# Interface mutations in a nanobody designed against a rubrerythrin domain protein

Target, a rubrerythrin diiron-binding domain-containing protein: MVIIKKLSKMIGEELNDAEKYIECALKYKDEHPALAKLFAALSSEEMEHHNRLHAAVVQIINEYRQTQGEPPEAMQAVYDYVHEQQIEKATEIKLMQATFREP

Starting nanobody (VHH): EVQLVESGGGLVQPGGSLRLSCAASGFTSLLAYNIGWVRRAPGKGEELVARTFLVFDDTSYADSVKGRFTISADISKNTAYLQMNSLRVEDTAVYYCAKLSSIIGSPSGEIDYWGQGTLVTVSS

The two are predicted to dock like this:
Amino acid sequence: MVIIKKLSKMIGEELNDAEKYIECALKYKDEHPALAKLFAALSSEEMEHHNRLHAAVVQIINEYRQTQGEPPEAMQAVYDYVHEQQIEKATEIKLMQATFREP
Amino acid sequence: EVQLVESGGGLVQPGGSLRLSCAASGFTSLLAYNIGWVRRAPGKGEELVARTFLVFDDTSYADSVKGRFTISADISKNTAYLQMNSLRVEDTAVYYCAKLSSIIGSPSGEIDYWGQGTLVTVSS
């Protein structure tokens, strides 16, 4: 579905932004602590955008299954590959956020 | 290889509380998993009581346990927990920690892997 491809691209953009912000937060944690806290907050906000977009994708696919049945095997494999890459990126970002919160 | 090891089961009185643990081992952080707790009582089918997909902050509960059970995780220990409060006799079951399907849009409750289980008995 074209809409799933569009949403997946938007999710990737949110994750890239979240990563950029948390990397800045870690870089400036000691030298510019107030600015670093702002970057960490912005990173968390981008992760919330990611979470909302992901929920929309899940809902659309679940509705498809209720009305159309299982997606074609090749389509499902592409979605799974993209999803796994996004999980890996999101995991890295959340680990960096946890590192930032350490004293 | 990811392994899931449950612990914390036991005998508890109605109205009591118990916390189950699910220690995950392997390369992948628990954050990357759709993790759930499934219970099986004698003569009954499987029930997914709680699940969480932490990278998405996506958590849900079965209606039968909503408000009484809480799923959580300690990322540094790579361990998931099920806090069970206000326990009832009907909560008696073997509880399994399970890795649920990560396939996007997969049906709720599809299980890829589960552990050996831990027995919870709620009795006077």
């Amino acid at each position: 579905m074209v809409i799933i491809k569009k949403l997946s691209k938007m999710i990737g953009e949110e994750l890239n932004d979240a990563e950029k912000y948390i990397e800045c937060a870690l870089k400036y944690k000691d030298e510019h602590p107030a600015l670093a806290k702002l970057f960490a907050a912005l990173s968390s906000e981008e992760m919330e955008h990611h979470n909302r977009l992901h929920a929309a994708v899940v809902q659309i696919i679940n509705e498809y299954r209720q009305t159309q049945g299982e997606p074609p095997e090749a389509m499902q494999a592409v979605y799974d590959y993209v999803h796994e890459q996004q999980i890996e990126k999101a995991t890295e970002i959340k680990l960096m956020q946890a590192t930032f919160r350490e004293p | 290889e990811v392994q899931l090891v449950e612990s914390g089961g036991g005998l508890v009185q109605p109205g009591g509380s118990l916390r189950l643990s699910c220690a995950a081992s392997g390369f992948t952080s628990l954050l990357a998993y759709n993790i759930g707790w499934v219970r099986r009582a004698p003569g009954k089918g499987e029930e997914l009581v709680a699940r969480t997909f932490l990278v998405f902050d996506d958590t849900s509960y079965a209606d039968s346990v909503k408000g009484r059970f809480t799923i959580s995780a300690d990322i540094s220990k790579n361990t998931a927990y099920l806090q069970m409060n206000s326990l009832r006799v009907e909560d008696t079951a073997v509880y399994y920690c399970a890795k649920l399907s990560s396939i996007i849009g997969s049906p709720s409750g599809e299980i890829d892997y589960w552990g050996q289980g831990t027995l919870v008995t709620v009795s006077s």

The site is largely helical. Nanobody CDR1 rests against target Thr91, Lys94 and Leu95, CDR2 spans the surface from His50 and His54 to Ile87 and Lys94, and CDR3 reaches Ile61, Arg65, Asp80 and His83. Numbering is sequential along each chain, not by an antibody scheme.

All structures and effects come from computational prediction, not measurement. Each candidate is built from and compared with the parent sequence, the best design so far.

## 1. F56V/I104E

The predicted effect of F56V/I104E is negative. In the parent sequence, Phe56 lies against target His50, His54, His83 and Ile87, and binder Ile104 against target Val57, Ile61 and His83. The candidate cannot be placed reliably, so lost hydrophobic packing is only an inference.

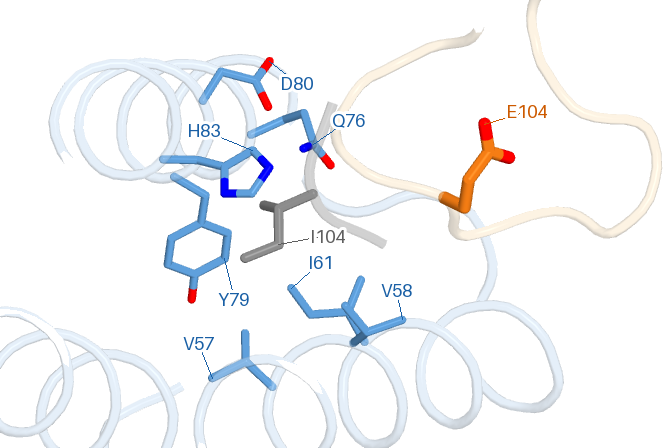
I104E overlaid on the parent pose near Val57, Ile61 and His83, with the old side chain gray, the new one orange and target residues blue. These views use one predicted model apiece and draw its polar contacts as dashes; a bond that most other predictions lack is treated as absent in the text.

## 2. F56L/I104F

F56L/I104F is predicted to be deleterious. Both positions stay hydrophobic, yet no dependable pose emerges. Shape may therefore matter as well as hydrophobicity, although neither mutation can be blamed individually.

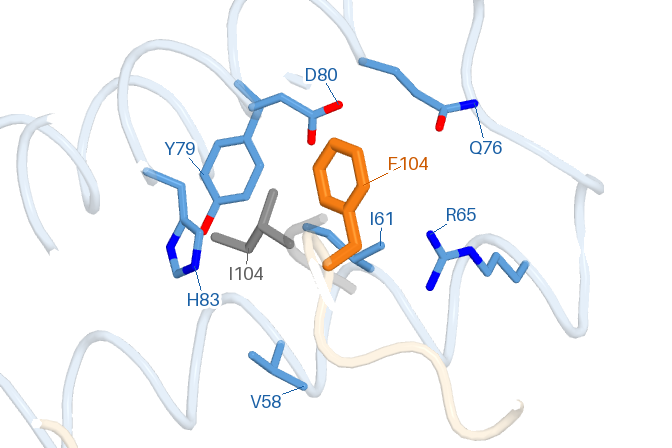
I104F among target Val58, Ile61, Tyr79 and His83.

## 3. D57N/I103H

D57N/I103H is predicted to be neutral and is not retained. Binder Asp57 hydrogen-bonds to target Asn51 and forms a salt bridge with Lys94, whereas asparagine only grazes Asn51. At binder position 103, histidine replaces packing against target Asp80 with a hydrogen bond. The changes may cancel, or both may be minor.

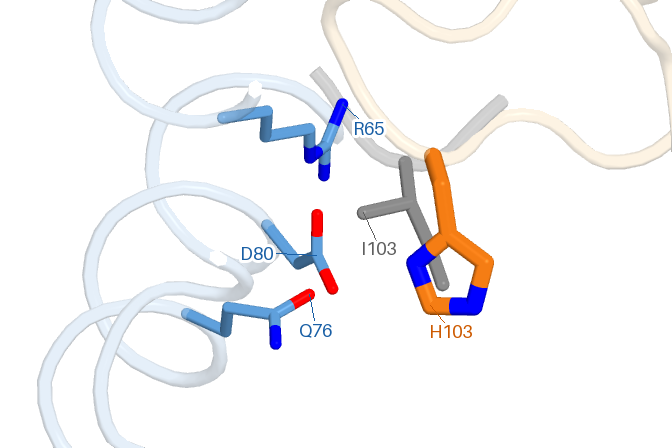
I103H beside target Arg65, Gln76 and Asp80.

## 4. F56Y/D57G/G105L/G109D

For F56Y/D57G/G105L/G109D, the predicted effect is negative. Binder Tyr56 hydrogen-bonds to target His83, but glycine at 57 gives up the aspartate's contacts. Leucine at 105 trades a backbone bond to target Arg65 for packing against Asp80, while position 109 remains unengaged. Binder Leu54 and Ser102 also lose their backbone bonds to the target, suggesting a broadly disturbed polar network.

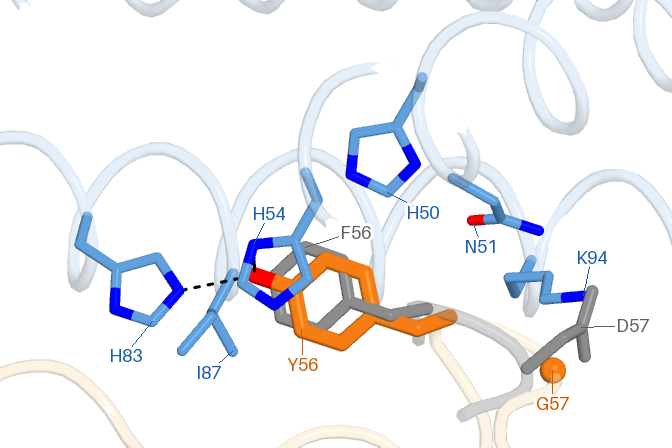
F56Y/D57G with target His50, Asn51, His54, His83 and Lys94.

## 5. V55W/F56W/I103Y/G105Q

V55W/F56W/I103Y/G105Q is predicted to be strongly deleterious. Every mutation enlarges an interface residue, including binder Val55, which sits against target Ala90 and Thr91. Crowding is plausible, but the modelled placement is too uncertain to show it.

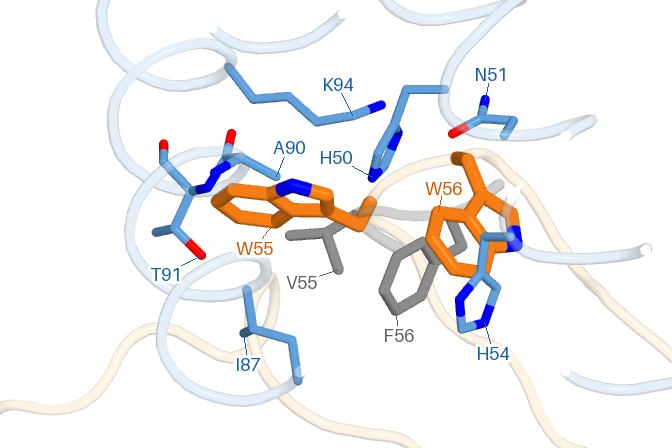
V55W/F56W overlaid on the parent pose near target His50, His54, Ala90 and Thr91.

## 6. D57L/I103H

D57L/I103H has a negative predicted effect. Binder His103 again bonds to target Asp80, as does the binder's backbone at 104, but leucine merely brushes target Asn51 and Lys94, and binder Leu54 loses its backbone bond. Only position 57 differs from candidate 3, so asparagine fares better there than leucine, probably because the neighbouring target groups are polar.

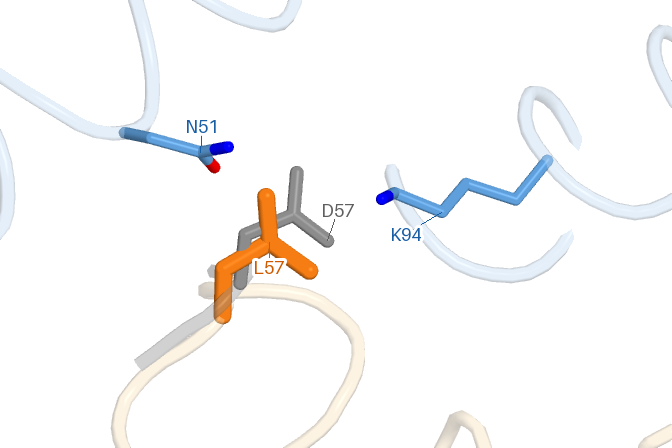
D57L facing target Asn51 and Lys94.

## 7. L31M/F56V

The L31M/F56V candidate is predicted to be deleterious. Methionine keeps contact with target Lys94 and Leu95 but loses Thr91, while valine reaches His50 and His54 but not His83 or Ile87. Binder Asp57 also loses its polar contacts, which suggests that a ring at 56 helps position its neighbour.

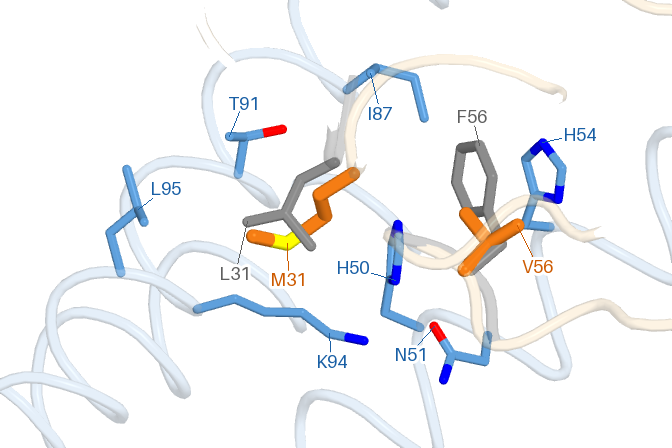
L31M/F56V with target His50, His54, Ile87, Lys94 and Leu95.

## 8. V55L/F56L/D57P/P107D

The predicted effect of V55L/F56L/D57P/P107D is strongly negative. Consecutive CDR2 contact residues change together, whereas binder Pro107 has no stable target contact to lose. Removing the ring and carboxylate while altering backbone flexibility could disrupt the fit, but no trustworthy pose confirms this.

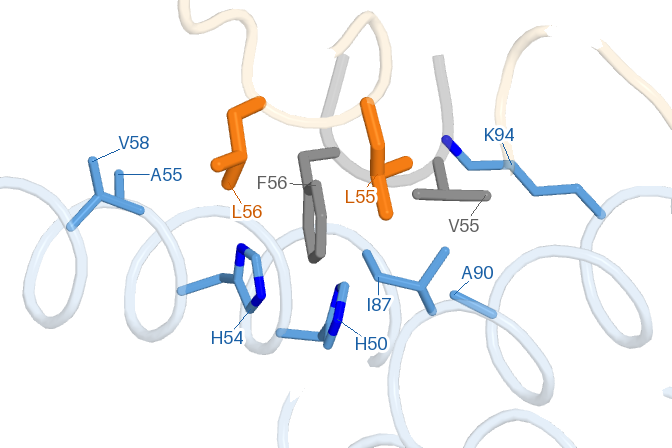
V55L/F56L near target His50, His54, Ile87 and Ala90.

## 9. L31W/L54E/I103R/I104Q

L31W/L54E/I103R/I104Q is predicted to be neutral, leaving the parent sequence unchanged. Tryptophan packs only against target Lys94, and glutamate preserves the backbone bond to it. Arginine meets target Gln76 and pairs with Glu70, but approaches the positive Arg65. Glutamine loses target Val57, retains Ile61, and bonds to His83 and, through its backbone, Arg65. With added packing from binder Val55 and Ile75, gains may balance losses.

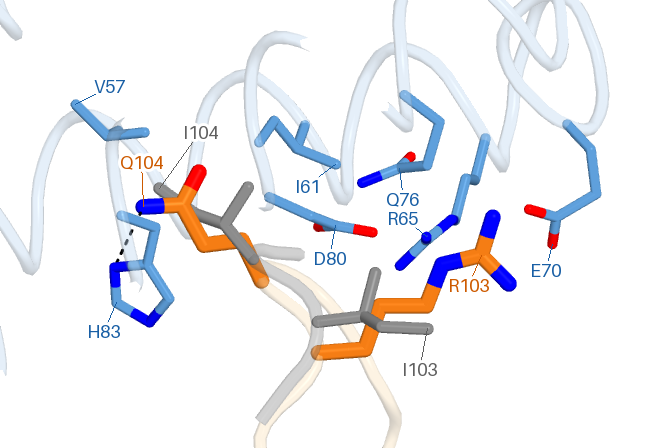
I103R/I104Q among target Ile61, Arg65, Glu70, Gln76 and His83.

## 10. F53G/G105L

F53G/G105L is predicted to be strongly deleterious. It removes the ring that rests on target Ile87 and adds bulk where the binder backbone bonds to target Arg65. Either could be costly, and without a reliable pose the cause remains open.

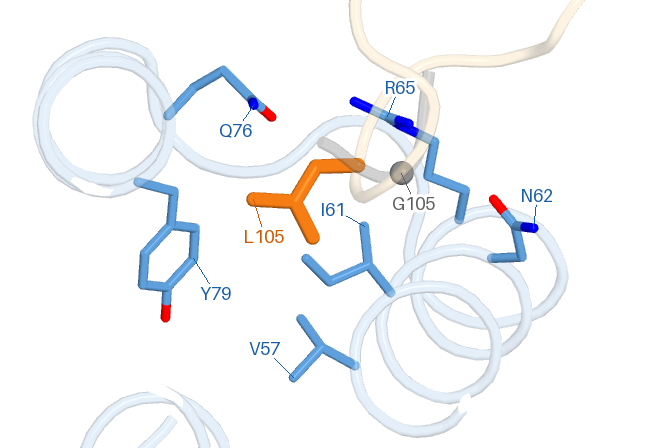
G105L overlaid on the parent pose near target Ile61, Asn62 and Arg65.

## 11. F56Y/I103R

The predicted effect of F56Y/I103R is positive, and this candidate becomes the parent sequence. Tyrosine keeps the packing against target His50 and His54, exchanging that against His83 and Ile87 for a hydrogen bond to His83 and a backbone bond to Asn51. Arginine lies along target Gln76 and forms a salt bridge with Asp80. Both plausibly suit this polar surface, though neither is tested alone.

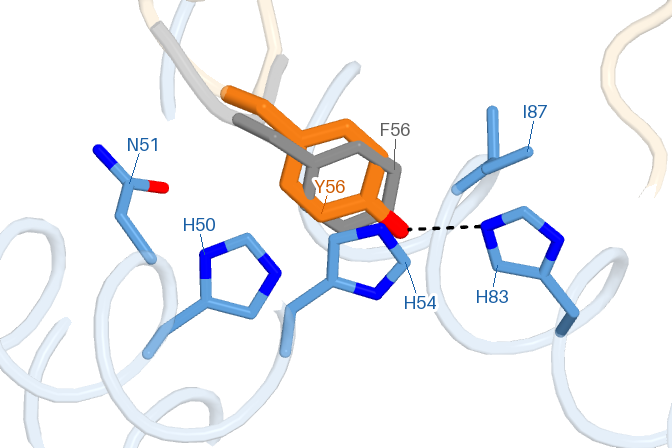
F56Y among target His50, Asn51, His54, His83 and Ile87.

## 12. Y33L/S102T/I104L/S106A

Y33L/S102T/I104L/S106A is predicted to be beneficial and is carried forward. Threonine, with its extra methyl group, reaches target Ile87 while keeping the backbone bond to His83. Leucine at 104 leaves target Val57 and Val58 for Tyr79 and adds a backbone bond to Asp80. Binder Tyr56 gains a hydrogen bond to target His54, and binder Arg103 a salt bridge to target Glu70. Positions 33 and 106 make little or no contact, so improved CDR3 seating is a reasonable but unproven explanation.

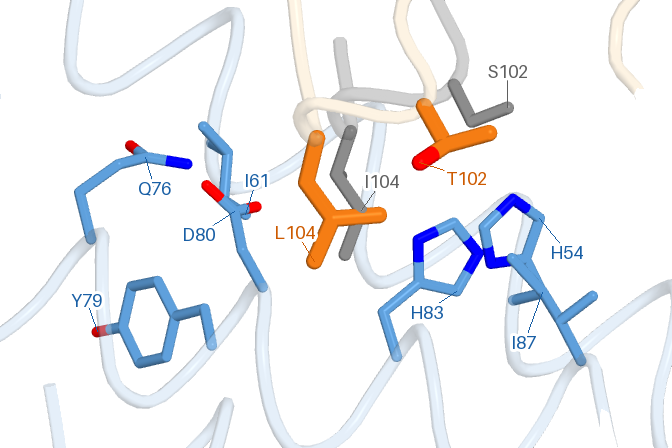
S102T/I104L with target Ile61, Tyr79, Asp80, His83 and Ile87.

## 13. L30I/L54P

L30I/L54P has a positive predicted effect, and both mutations enter the parent sequence. Position 30 still lacks a stable contact, and proline only skims target Lys94, losing the backbone bond. Packing against target Thr91 passes from binder Leu31 to Ala32. These contacts do not explain the gain, although proline may stiffen CDR2 favourably.

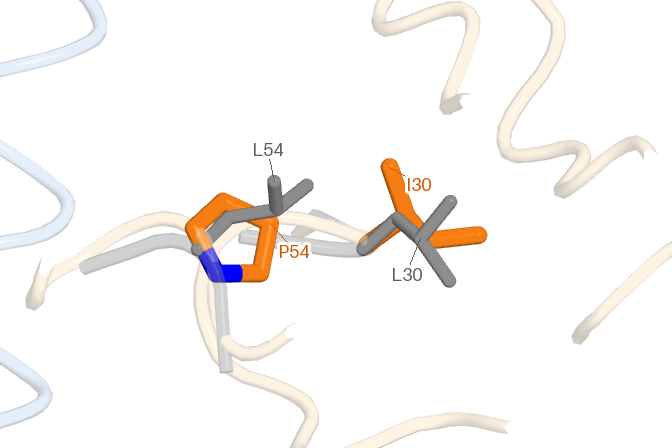
L30I/L54P, with no target residue near enough to be drawn.

## 14. F53H/L104Y

F53H/L104Y is predicted to be deleterious. Histidine nearly loses contact with target Ile87. Tyrosine extends to target His54, Val57 and Val58 and hydrogen-bonds to Gln86, but forfeits the backbone bond to Arg65. Binder Tyr56 also stops packing against target Asn51. The wider reach apparently fails to offset these losses.

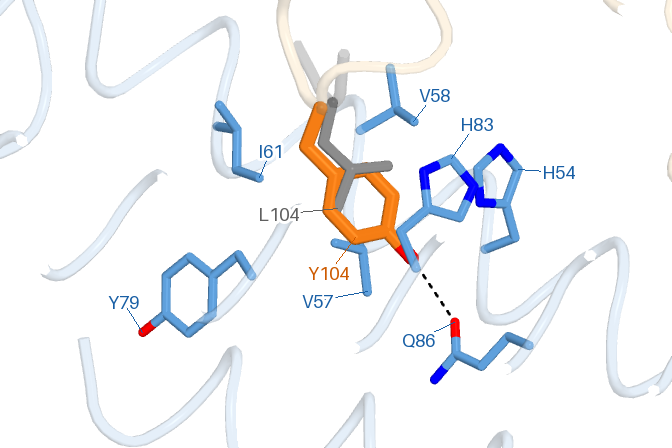
L104Y among target His54, Val57, Ile61, Tyr79, His83 and Gln86.

## 15. V55T/R103E

For V55T/R103E, the predicted effect is negative. Threonine shifts from target Ala90 and Thr91 to Ile87, and binder Ala32 loses its packing. The parent's arginine lies against target Asp80, albeit near Arg65, whereas glutamate puts a negative charge beside that aspartate. Repulsion and displaced packing may both contribute.

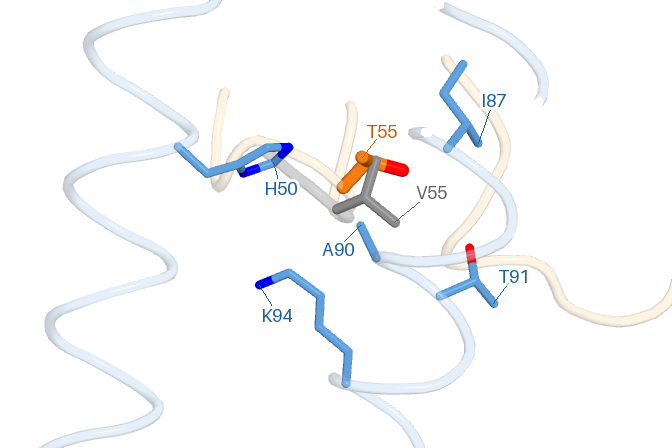
V55T beside target Ile87, Ala90 and Thr91.

## 16. A32Y/D57R

A32Y/D57R is predicted to be strongly deleterious. Tyrosine exchanges alanine's contact with target Thr91 for Glu84, Ile87 and Glu88. Arginine pairs with target Glu48 in place of Asn51 and Lys94. The new contacts do not compensate, perhaps because added bulk and reversed charge fit the original positions poorly.

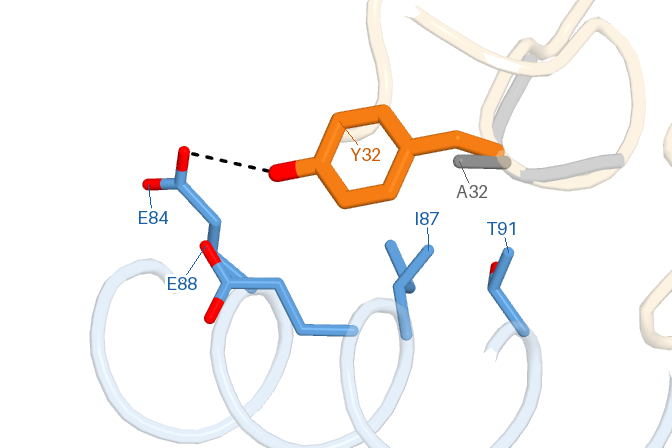
A32Y with target Glu84, Ile87, Glu88 and Thr91.

## 17. L31N/Y56F

The predicted effect of L31N/Y56F is strongly negative. Asparagine loses leucine's packing against target Lys94 and Leu95. Phenylalanine packs among the target histidines and Ile87, but without the hydrogen bonds to Asn51, His54 and His83. Either loss, or both, could be responsible.

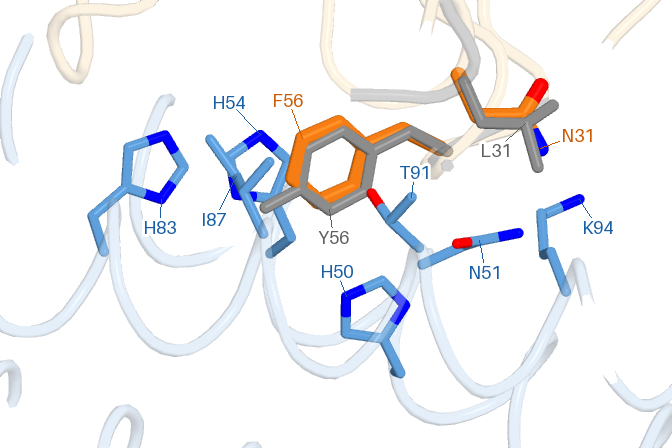
L31N/Y56F with target Asn51, His54, His83, Thr91 and Lys94.

## What the predictions favour

Candidate 13 is the best design overall, carrying L30I/Y33L/L54P/F56Y/S102T/I103R/I104L/S106A. It is predicted to be far better than the start, with a confidently modelled interface.

Final sequence: EVQLVESGGGLVQPGGSLRLSCAASGFTSILALNIGWVRRAPGKGEELVARTFPVYDDTSYADSVKGRFTISADISKNTAYLQMNSLRVEDTAVYYCAKLSTRLGAPSGEIDYWGQGTLVTVSS

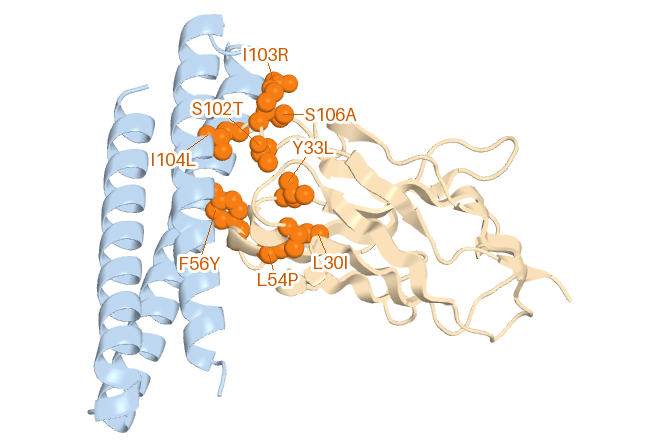
The final complex, with the target pale blue, the binder pale orange and side chains that differ from the start as orange spheres.

In CDR2, the predictions favour tyrosine at binder position 56, which both packs among and hydrogen-bonds to the target histidines. Aspartate at 57 complements target Asn51 and Lys94, although asparagine is tolerated alongside I103H. Nonpolar binder residues Leu31, Ala32, Phe53 and Val55 cover the target helix from Ile87 to Leu95.

In CDR3, the favoured arrangement is threonine at 102 against target Ile87, arginine at 103 beside Asp80, leucine at 104 among Ile61, Tyr79 and His83, and glycine at 105 bonding to Arg65.

The predictions disfavour candidates with aliphatic residues at 56; glycine, leucine, proline or arginine at 57; glutamate at 103 or 104; added bulk at 32, 55 or 105; asparagine at 31; or loss of Phe53. Because every candidate combines mutations, these preferences remain inferences about individual positions.